# A nanobody against the acetyltransferase WcaF

The surface this nanobody covers on WcaF, a colanic acid biosynthesis acetyltransferase from Pseudomonadota, combines a hydrophobic patch near the N-terminus, a polar loop and a largely aliphatic strand. All structures and changes in binding described here come from computation, with nothing measured at the bench.

Target sequence: MLEKNTITDPVFPISFKIKRLIWMVFYLIFFKFSPNFLFSYRAALLRLWGANVSNKARIYPTAKIWWPQNLTMDDLATIGPDVTVYNQGNIKIEESAIISQGAHLCASTHDYNDPLHPLVLAPISIGKNVWVCSEAFIGPNVTLAEGTVVGARAVVSKNTDEWAVYAGNPAKRIKSREWNL

Starting nanobody: QVQLVESGGGSVQAGGSLRLSCAASGNTYIINAMGWFRQGPGKEREGVASIYTGYGATYYTDSVKGRFTISQDNAKNTIYLQMNSLKPEDTAMYFCAGGPSARGRLRGPPDYDYWGRGTQVTVSS

This is the structural model for those sequences.
């Protein structure tokens, strides 16, 4: 087997880099400074840019979305103010899930075991009725199971159990979620 | 789970063309990359072409550059392989693969979690 001297191949062709620059400008002009109550307008803007976002999804204007095409949001899913949606890999946010102010969803990493540190796309799935509290960090390749609560400023690097509360860094299960109906 | 279903294989004479299709279904949001692999008689499975479905970057093995084109229809969760100027050496079972894309380079089975059953391509002299 011949060893290949691989220079890092670009994941992002120049045509994509141009599109992302245009998105960043579009975001500043039409999205970021829109009034908070215009949720349907922002959802429609994201769909114009290729997002799979429900008319009933709620995205706050200061949410930072890296690339709309990689975002899926079901009915009543909410992205709060100043949330970073770092969706180089795909991020799906299911029905009625809430991502609170300042949280960070990071759907990519680099392979630290490879000397070239290549980019790794690492999708995130946020299950139904999940509540990601303020300033929490959700790491690459994480599935938050239905009903998970992630406490404020928690750092989640592993998949969660359904209907459970996680806290801390690293986040650990601390109790069941007793969701009274 | 994701299911990948290939179609479009068959027999052609050298110099002919074929178009393969691969439709993805199920939890396709976990797929950031798809590609075509082939395995000829007595050979190891090798990469042919790949695409980052979200970004459009494509990669080809050297032996198919200029003859094969990978493309996508995101509305149908489908990728295609247009194979032109076919040679007898292109005879193989062609497999569709998909996954989250581990390293920004679409190479080898470790980067792909899901595989189709394959479709046979036979190119006669």
């Amino acid at each position: 087997m011949l060893e290949k001297n691989t220079i890092t191949d670009p994941v992002f062709p120049i045509s994509f880099k141009i599109k992302r620059l245009i998105w960043m400008v579009f975001y500043l002009i039409f999205f970021k400074f829109s009034p908070n109550f215009l949720f349907s307008y922002r959802a429609a803007l994201l769909r114009l840019w290729g997002a799979n976002v429900s008319n009933k999804a709620r995205i706050y204007p200061t949410a930072k979305i890296w690339w709309p095409q990689n975002l899926t949001m079901d009915d009543l899913a909410t992205i709060g103010p100043d949330v970073t949606v770092y969706n180089q890999g795909n991020i799906k946010i299911e029905e009625s899930a809430i991502i609170s102010q300042g949280a960070h969803l990071c759907a990519s990493t680099h392979d630290y075991n490879d000397p070239l540190h290549p980019l790794v796309l690492a999708p995130i799935s946020i299950g139904k009725n999940v509540w990601v509290c303020s300033e929490a960090f959700i790491g690459p390749n994480v599935t938050l199971a239905e009903g998970t609560v992630v406490g404020a400023r928690a750092v989640v690097s592993k998949n969660t159990d359904e209907w459970a509360v996680y806290a801390g860094n690293p986040a650990k299960r601390i109790k069941s979620r007793e969701w009274n109906l | 789970q994701v299911q990948l279903v290939e179609s479009g294989g068959g027999s052609v004479q050298a110099g002919g063309s074929l178009r393969l299709s691969c439709a993805a279904s199920g939890n396709t949001y976990i797929i950031n990359a798809m590609g075509w692999f082939r395995q000829g008689p007595g050979k190891e499975r090798e990469g042919v072409a790949s695409i980052y479905t979200g970004y459009g970057a494509t990669y080809y093995t050297d032996s198919v550059k200029g003859r094969f084109t990978i493309s996508q229809d995101n509305a149908k969760n489908t990728i295609y392989l247009q194979m032109n100027s076919l040679k007898p050496e292109d005879t193989a079972m062609y497999f569709c693969a998909g996954g989250p894309s581990a390293r920004g380079r679409l190479r080898g089975p470790p980067d792909y979690d899901y595989w189709g059953r394959g479709t046979q391509v036979t190119v006669s002299s």

Numbering is sequential along each chain, with no antibody scheme. Initially, CDR1 meets target Asn90, Lys92 and Ser125, CDR2 covers the patch around target Val11, Phe12 and Phe16, and CDR3 reaches target Leu121 and Pro123. Each round is compared with the parent sequence, the best design up to that point.

## Round 1

Together, p.Asn32Ser, p.Thr53Asn, p.Tyr55Asp and p.Gly104His rank far worse, giving no reliable complex. In the parent, binder Asn32 hydrogen-bonds to target Asn90 and Tyr55 fills the hydrophobic patch, while Thr53 and Gly104 make little or no contact. A carboxylate against that patch is plausibly costly, but no substitution can be blamed individually.

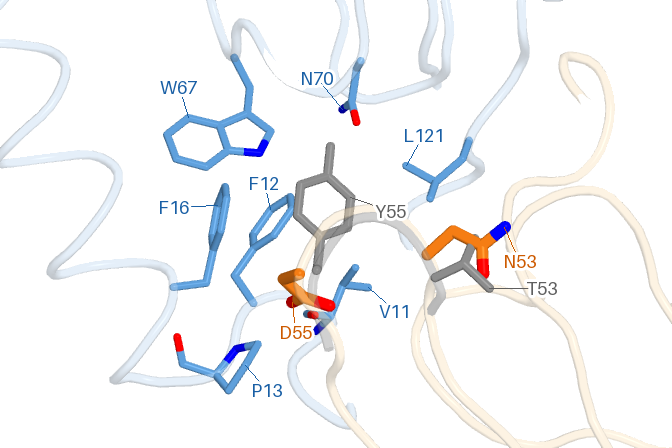
The p.Tyr55Asp and p.Thr53Asn substitutions are laid onto the parent pose near target Phe12, Phe16 and Asn70, with old side chains gray, new ones orange and target residues blue. These views use one predicted model apiece and draw its polar contacts as dashes; only those that persist from model to model count as bonds in the text.

## Round 2

With p.Tyr55Asn alone, predicted binding is much weaker. The CDR2 tyrosine lies against target Val11, Phe12, Phe16, Trp66, Gln88 and Leu121, and hydrogen-bonds to Asn70 and the Gln88 backbone. Asparagine yields no dependable pose, suggesting that this parent relies on the ring's reach and broad surface.

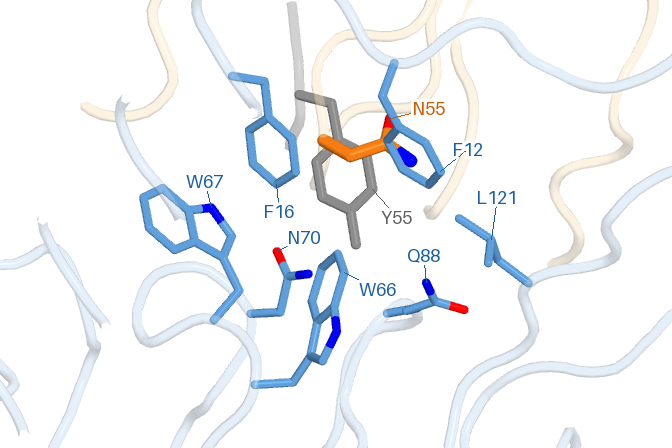
The p.Tyr55Asn substitution is shown with target Phe12, Phe16, Trp66 and Asn70.

## Round 3

The CDR1 substitution p.Tyr29Arg ranks about the same. Tyrosine packs against target Lys92 and Ser125 and hydrogen-bonds to Ser125 and, through backbone, Asn90; arginine finds no lasting partner. The pose shifts, binder Asn32 loses its bond to Asn90, and binder Tyr52 trades target Leu121 for Pro10. These contacts do not explain the even result, and the parent stays.

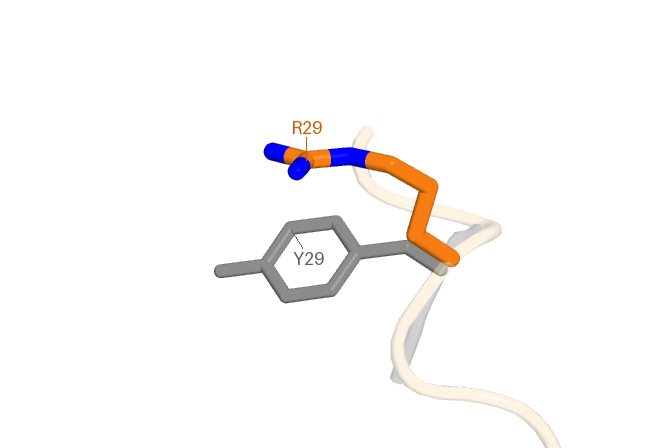
For p.Tyr29Arg, the old binder is laid onto the new pose, with no target residue near enough to draw.

## Round 4

Computed binding goes down sharply with p.Tyr52Phe, p.Tyr55Lys, p.Ser101Thr and p.Ala102Asp, and the placement becomes uncertain. In the parent, binder Tyr52 and Ser101 both touch target Leu121, while Ala102 has no regular partner. Losing Tyr55 may be enough to account for this, though it is not isolated here.

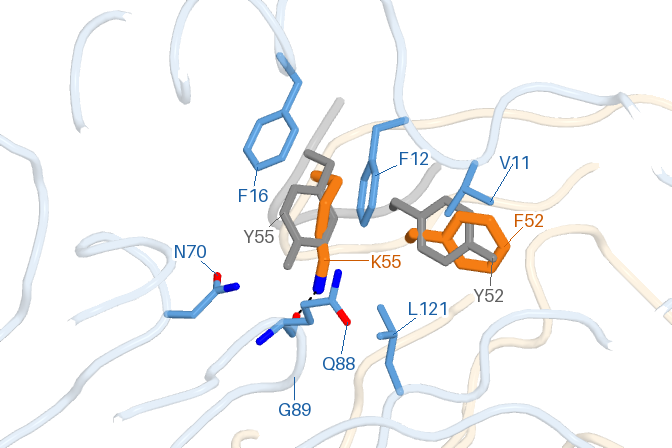
The p.Tyr55Lys and p.Tyr52Phe substitutions appear beside target Val11, Phe12, Phe16 and Leu121.

## Round 5

With p.Ile30Leu in CDR1, predicted binding is stronger, and the variant becomes the parent sequence. Both side chains only graze target Pro123, so contacts offer no explanation. Removing a β-branched residue may ease the loop's conformation.

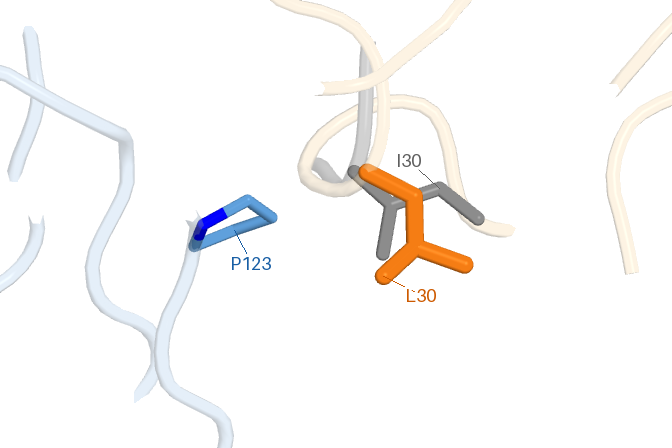
The p.Ile30Leu substitution is shown next to target Pro123.

## Round 6

Introducing p.Gly54Pro makes the design rank worse. Glycine has no steady partner, and proline merely brushes target Asn70. In this CDR2, a stiffer backbone beside Tyr55 may cost more than that touch returns.

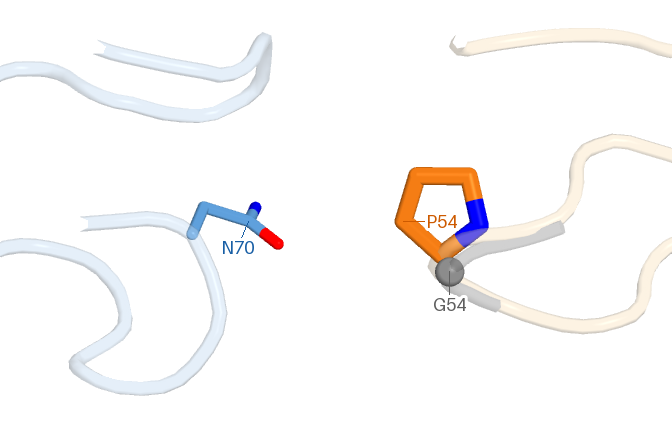
The p.Gly54Pro substitution is drawn with target Asn70.

## Round 7

After p.Leu30Ala, computed binding is essentially unchanged, so leucine stays. Alanine also skims target Pro123, and binder Tyr59 gains a hydrogen bond to the target Asp9 backbone. Leucine's bulk therefore seems unimportant here.

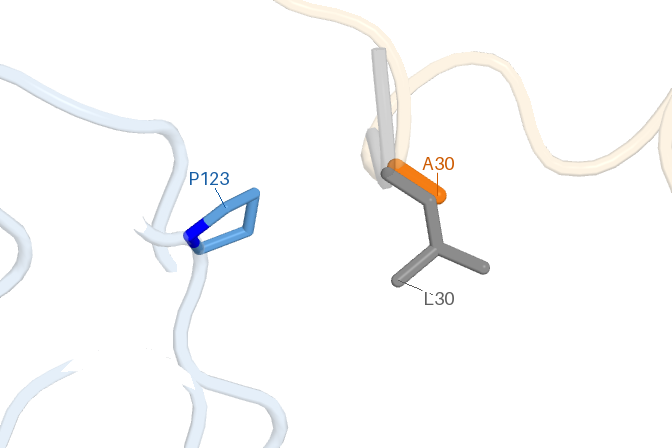
The p.Leu30Ala substitution appears beside target Pro123.

## Round 8

Made on the Leu30 parent, p.Tyr55Asn ranks far worse. No convincing pose replaces the tyrosine's packing around target Phe12 and Phe16 or its bonds to Asn70 and Gln88. The CDR1 change apparently does not compensate.

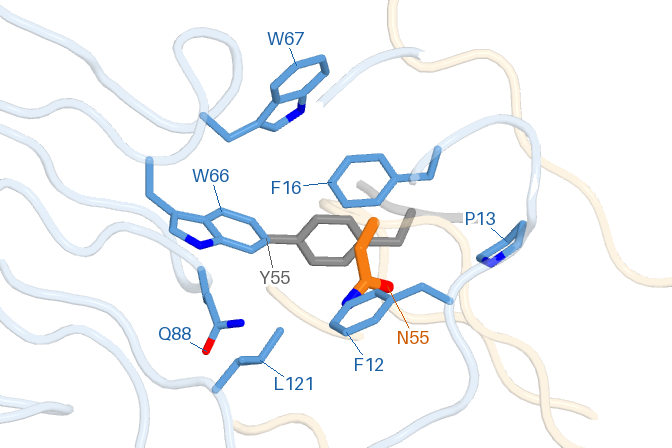
The p.Tyr55Asn substitution is shown among target Phe12, Phe16, Trp66 and Gln88.

## Round 9

Computed binding goes down with p.Asn32Ala. Alanine still packs against target Leu121 but cannot make the amide's hydrogen bond to Asn90, which probably matters in this pose. Elsewhere, binder Tyr55 exchanges packing on target Val11 for Gln88, and binder Arg105 gains a salt bridge to target Glu3.

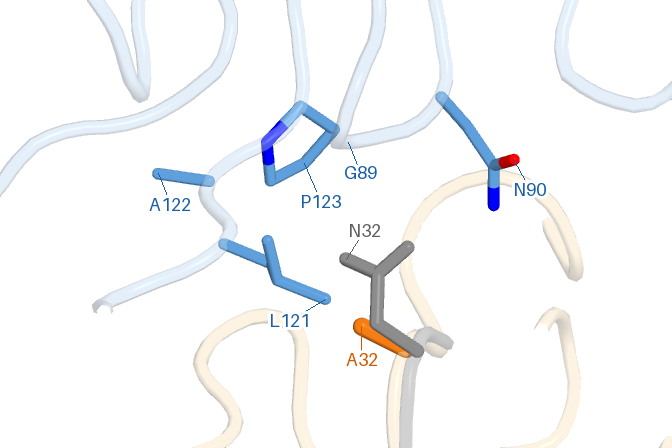
The p.Asn32Ala substitution is drawn with target Asn90, Leu121 and Ala122.

## Round 10

For p.Tyr55Thr, predicted binding is far weaker, with no well-defined complex. Threonine keeps a hydroxyl, but is presumably too short to both cover target Phe12 and Phe16 and reach Asn70 as tyrosine does.

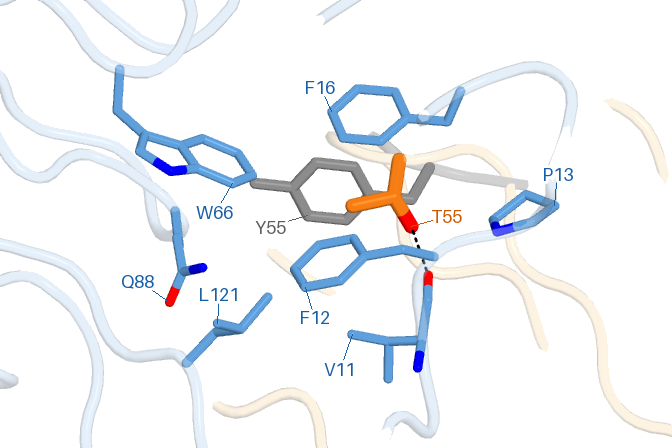
The p.Tyr55Thr substitution appears with target Val11, Phe12, Phe16 and Trp66.

## Round 11

The p.Tyr29Asp variant ranks much worse and cannot be placed reliably. Losing the ring's contacts with target Lys92 and Ser125 is an incomplete explanation, since arginine is tolerated without them. A short, negative side chain may be the problem, despite the nearby lysine.

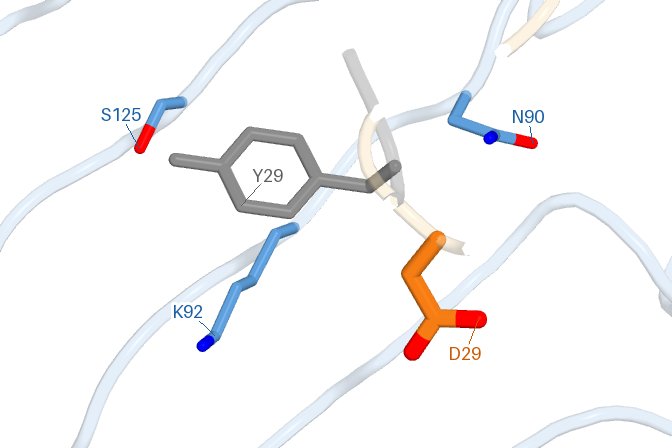
The p.Tyr29Asp substitution is shown with target Asn90, Lys92 and Ser125.

## Round 12

With p.Tyr59Glu in CDR2, the ranking hardly moves and the parent is kept. Tyrosine's hydrogen bond to the target Pro10 backbone disappears and glutamate makes no stable contact, so the bond appears dispensable.

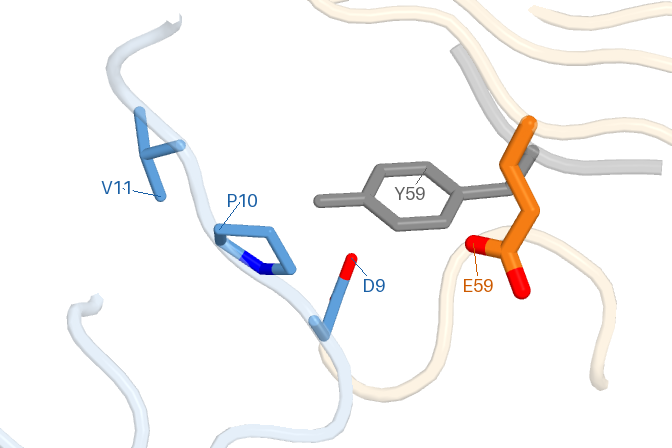
The p.Tyr59Glu substitution is drawn near target Asp9, Pro10 and Val11.

## Round 13

Combining p.Leu30Tyr, p.Tyr52Asp, p.Pro100Phe and p.Arg105Lys sends computed binding steeply down, leaving no trustworthy pose. In the parent, binder Leu30 and Pro100 border target Pro123, Tyr52 rests on Val11, and Arg105 grazes Leu116. Added rings could crowd Pro123, or aspartate could be poorly solvated beside Val11; the causes cannot be separated.

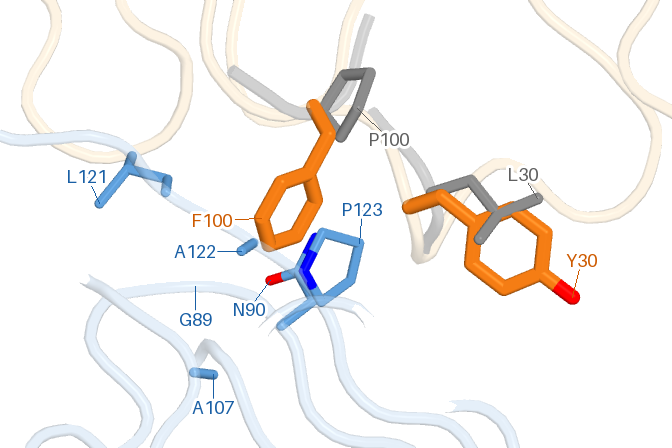
The p.Pro100Phe and p.Leu30Tyr substitutions are laid onto the parent pose near target Asn90, Leu121 and Pro123.

## Round 14

On its own, p.Ser101Thr in CDR3 ranks worse. Serine packs against target Val120, whereas threonine only skims Val120, Leu121 and Ala122. Binder Ala102 gains a main-chain hydrogen bond with Leu121, yet branching so near the backbone may prevent close packing at 101.

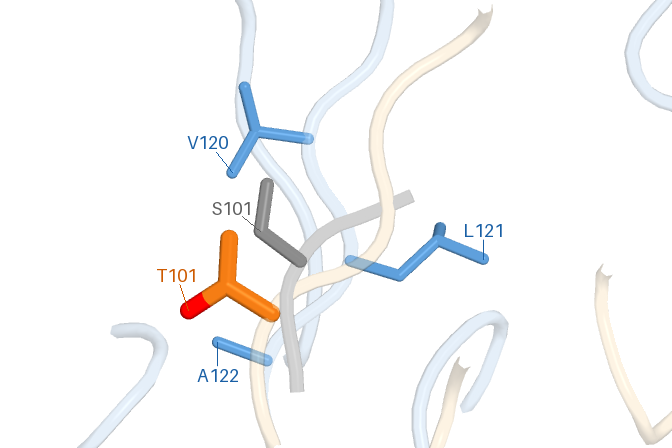
The p.Ser101Thr substitution is shown along target Val120, Leu121 and Ala122.

## Round 15

With p.Tyr52Ile, p.Gly54Pro, p.Tyr55Asn and p.Ser101Tyr, predicted binding is far stronger, making this the new parent sequence. Binder Tyr101 extends serine's contact with target Val120 to Ala122 and Asn141, hydrogen-bonding to the latter, while binder Ala102 pairs its main chain with Leu121. Previously without a partner as glycine, position 54 now packs its proline on Leu121. Binder Asn55 keeps target Phe12 and Phe16 but gives up tyrosine's other contacts, and position 52 leaves Val11 to graze Leu121. Binder Asn32 loses Leu121, and Tyr59 its bond to Pro10.

Pro54 and Asn55 each rank worse alone, so context matters. A firmer CDR3 hold may relieve the dependence on Tyr55, but neither Tyr101 nor Ile52 is tested separately.

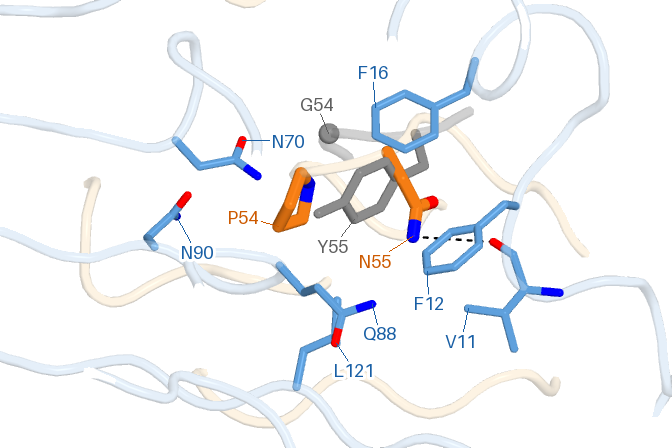
The p.Tyr55Asn and p.Gly54Pro substitutions appear with target Phe12, Phe16 and Leu121.

## Round 16

Predicted binding is much weaker with p.Asn32Asp, and no credible pose remains. The parent's asparagine hydrogen-bonds to both the backbone and side chain of target Asn90. Aspartate has a similar shape but is charged and cannot donate a hydrogen bond, which, alongside the alanine result, suggests that the amide matters.

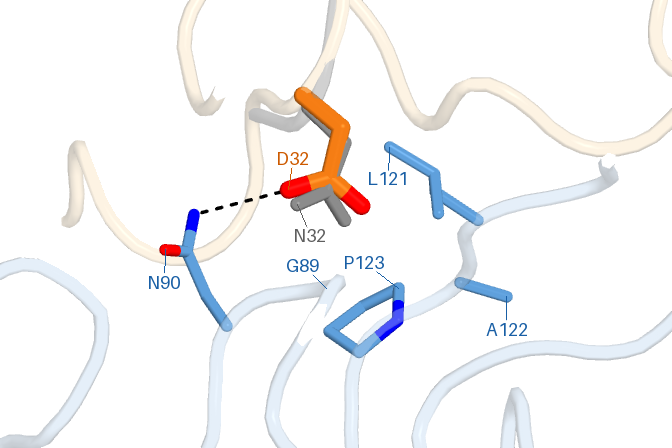
The p.Asn32Asp substitution is drawn with target Gly89, Asn90 and Ala122.

## Round 17

Computed binding goes up with p.Pro100Lys, which is carried forward. Lysine packs against target Pro123 as proline did, probably through its methylenes. Binder Leu30 now packs on Pro123 too, while Arg105 loses a salt bridge to target Asp114. Lysine forms no salt bridge, so a freer CDR3 backbone is one possible explanation.

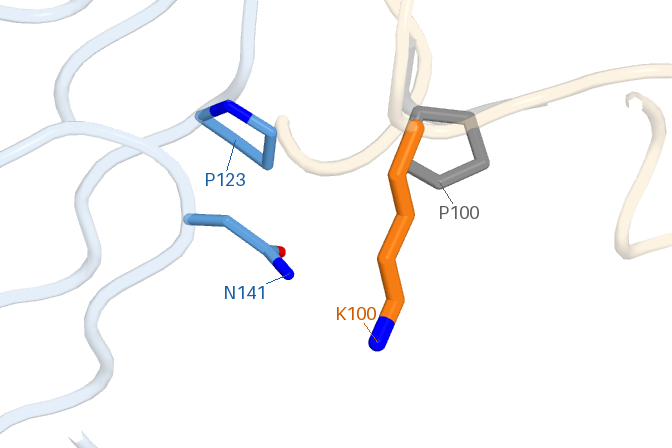
The p.Pro100Lys substitution is shown with target Pro123 and Asn141.

## The final design

The round 17 variant is the best overall, ranking far better than the start with a confidently predicted interface. It carries p.Ile30Leu, p.Tyr52Ile, p.Gly54Pro, p.Tyr55Asn, p.Pro100Lys and p.Ser101Tyr.

Final sequence: QVQLVESGGGSVQAGGSLRLSCAASGNTYLINAMGWFRQGPGKEREGVASIITPNGATYYTDSVKGRFTISQDNAKNTIYLQMNSLKPEDTAMYFCAGGKYARGRLRGPPDYDYWGRGTQVTVSS

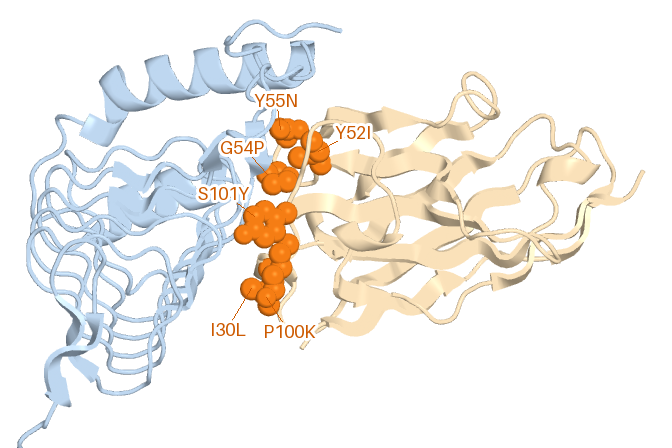
The whole final complex shows the target in pale blue, the binder in pale orange and side chains that differ from the start as orange spheres.

## What this target wants

The predictions favor a neutral amide at binder position 32 facing target Asn90, supported by backbone hydrogen bonds from Tyr29 and Ile31. Along target Val120 to Pro123, the best model uses aliphatic surface from Leu30, Pro54 and Lys100, main-chain pairing from Ala102, and a tyrosine at 101 long enough to reach Asn141.

At target Phe12 and Phe16, the predictions favor binder Tyr55 unless its surroundings change too; asparagine succeeds only in the set with Ile52, Pro54 and Tyr101. They disfavor aspartate at 29 or 32, alanine at 32, and threonine at 101 or proline at 54 as lone changes. The hydrogen bond from binder Tyr59 and the Arg105 salt bridge appear expendable.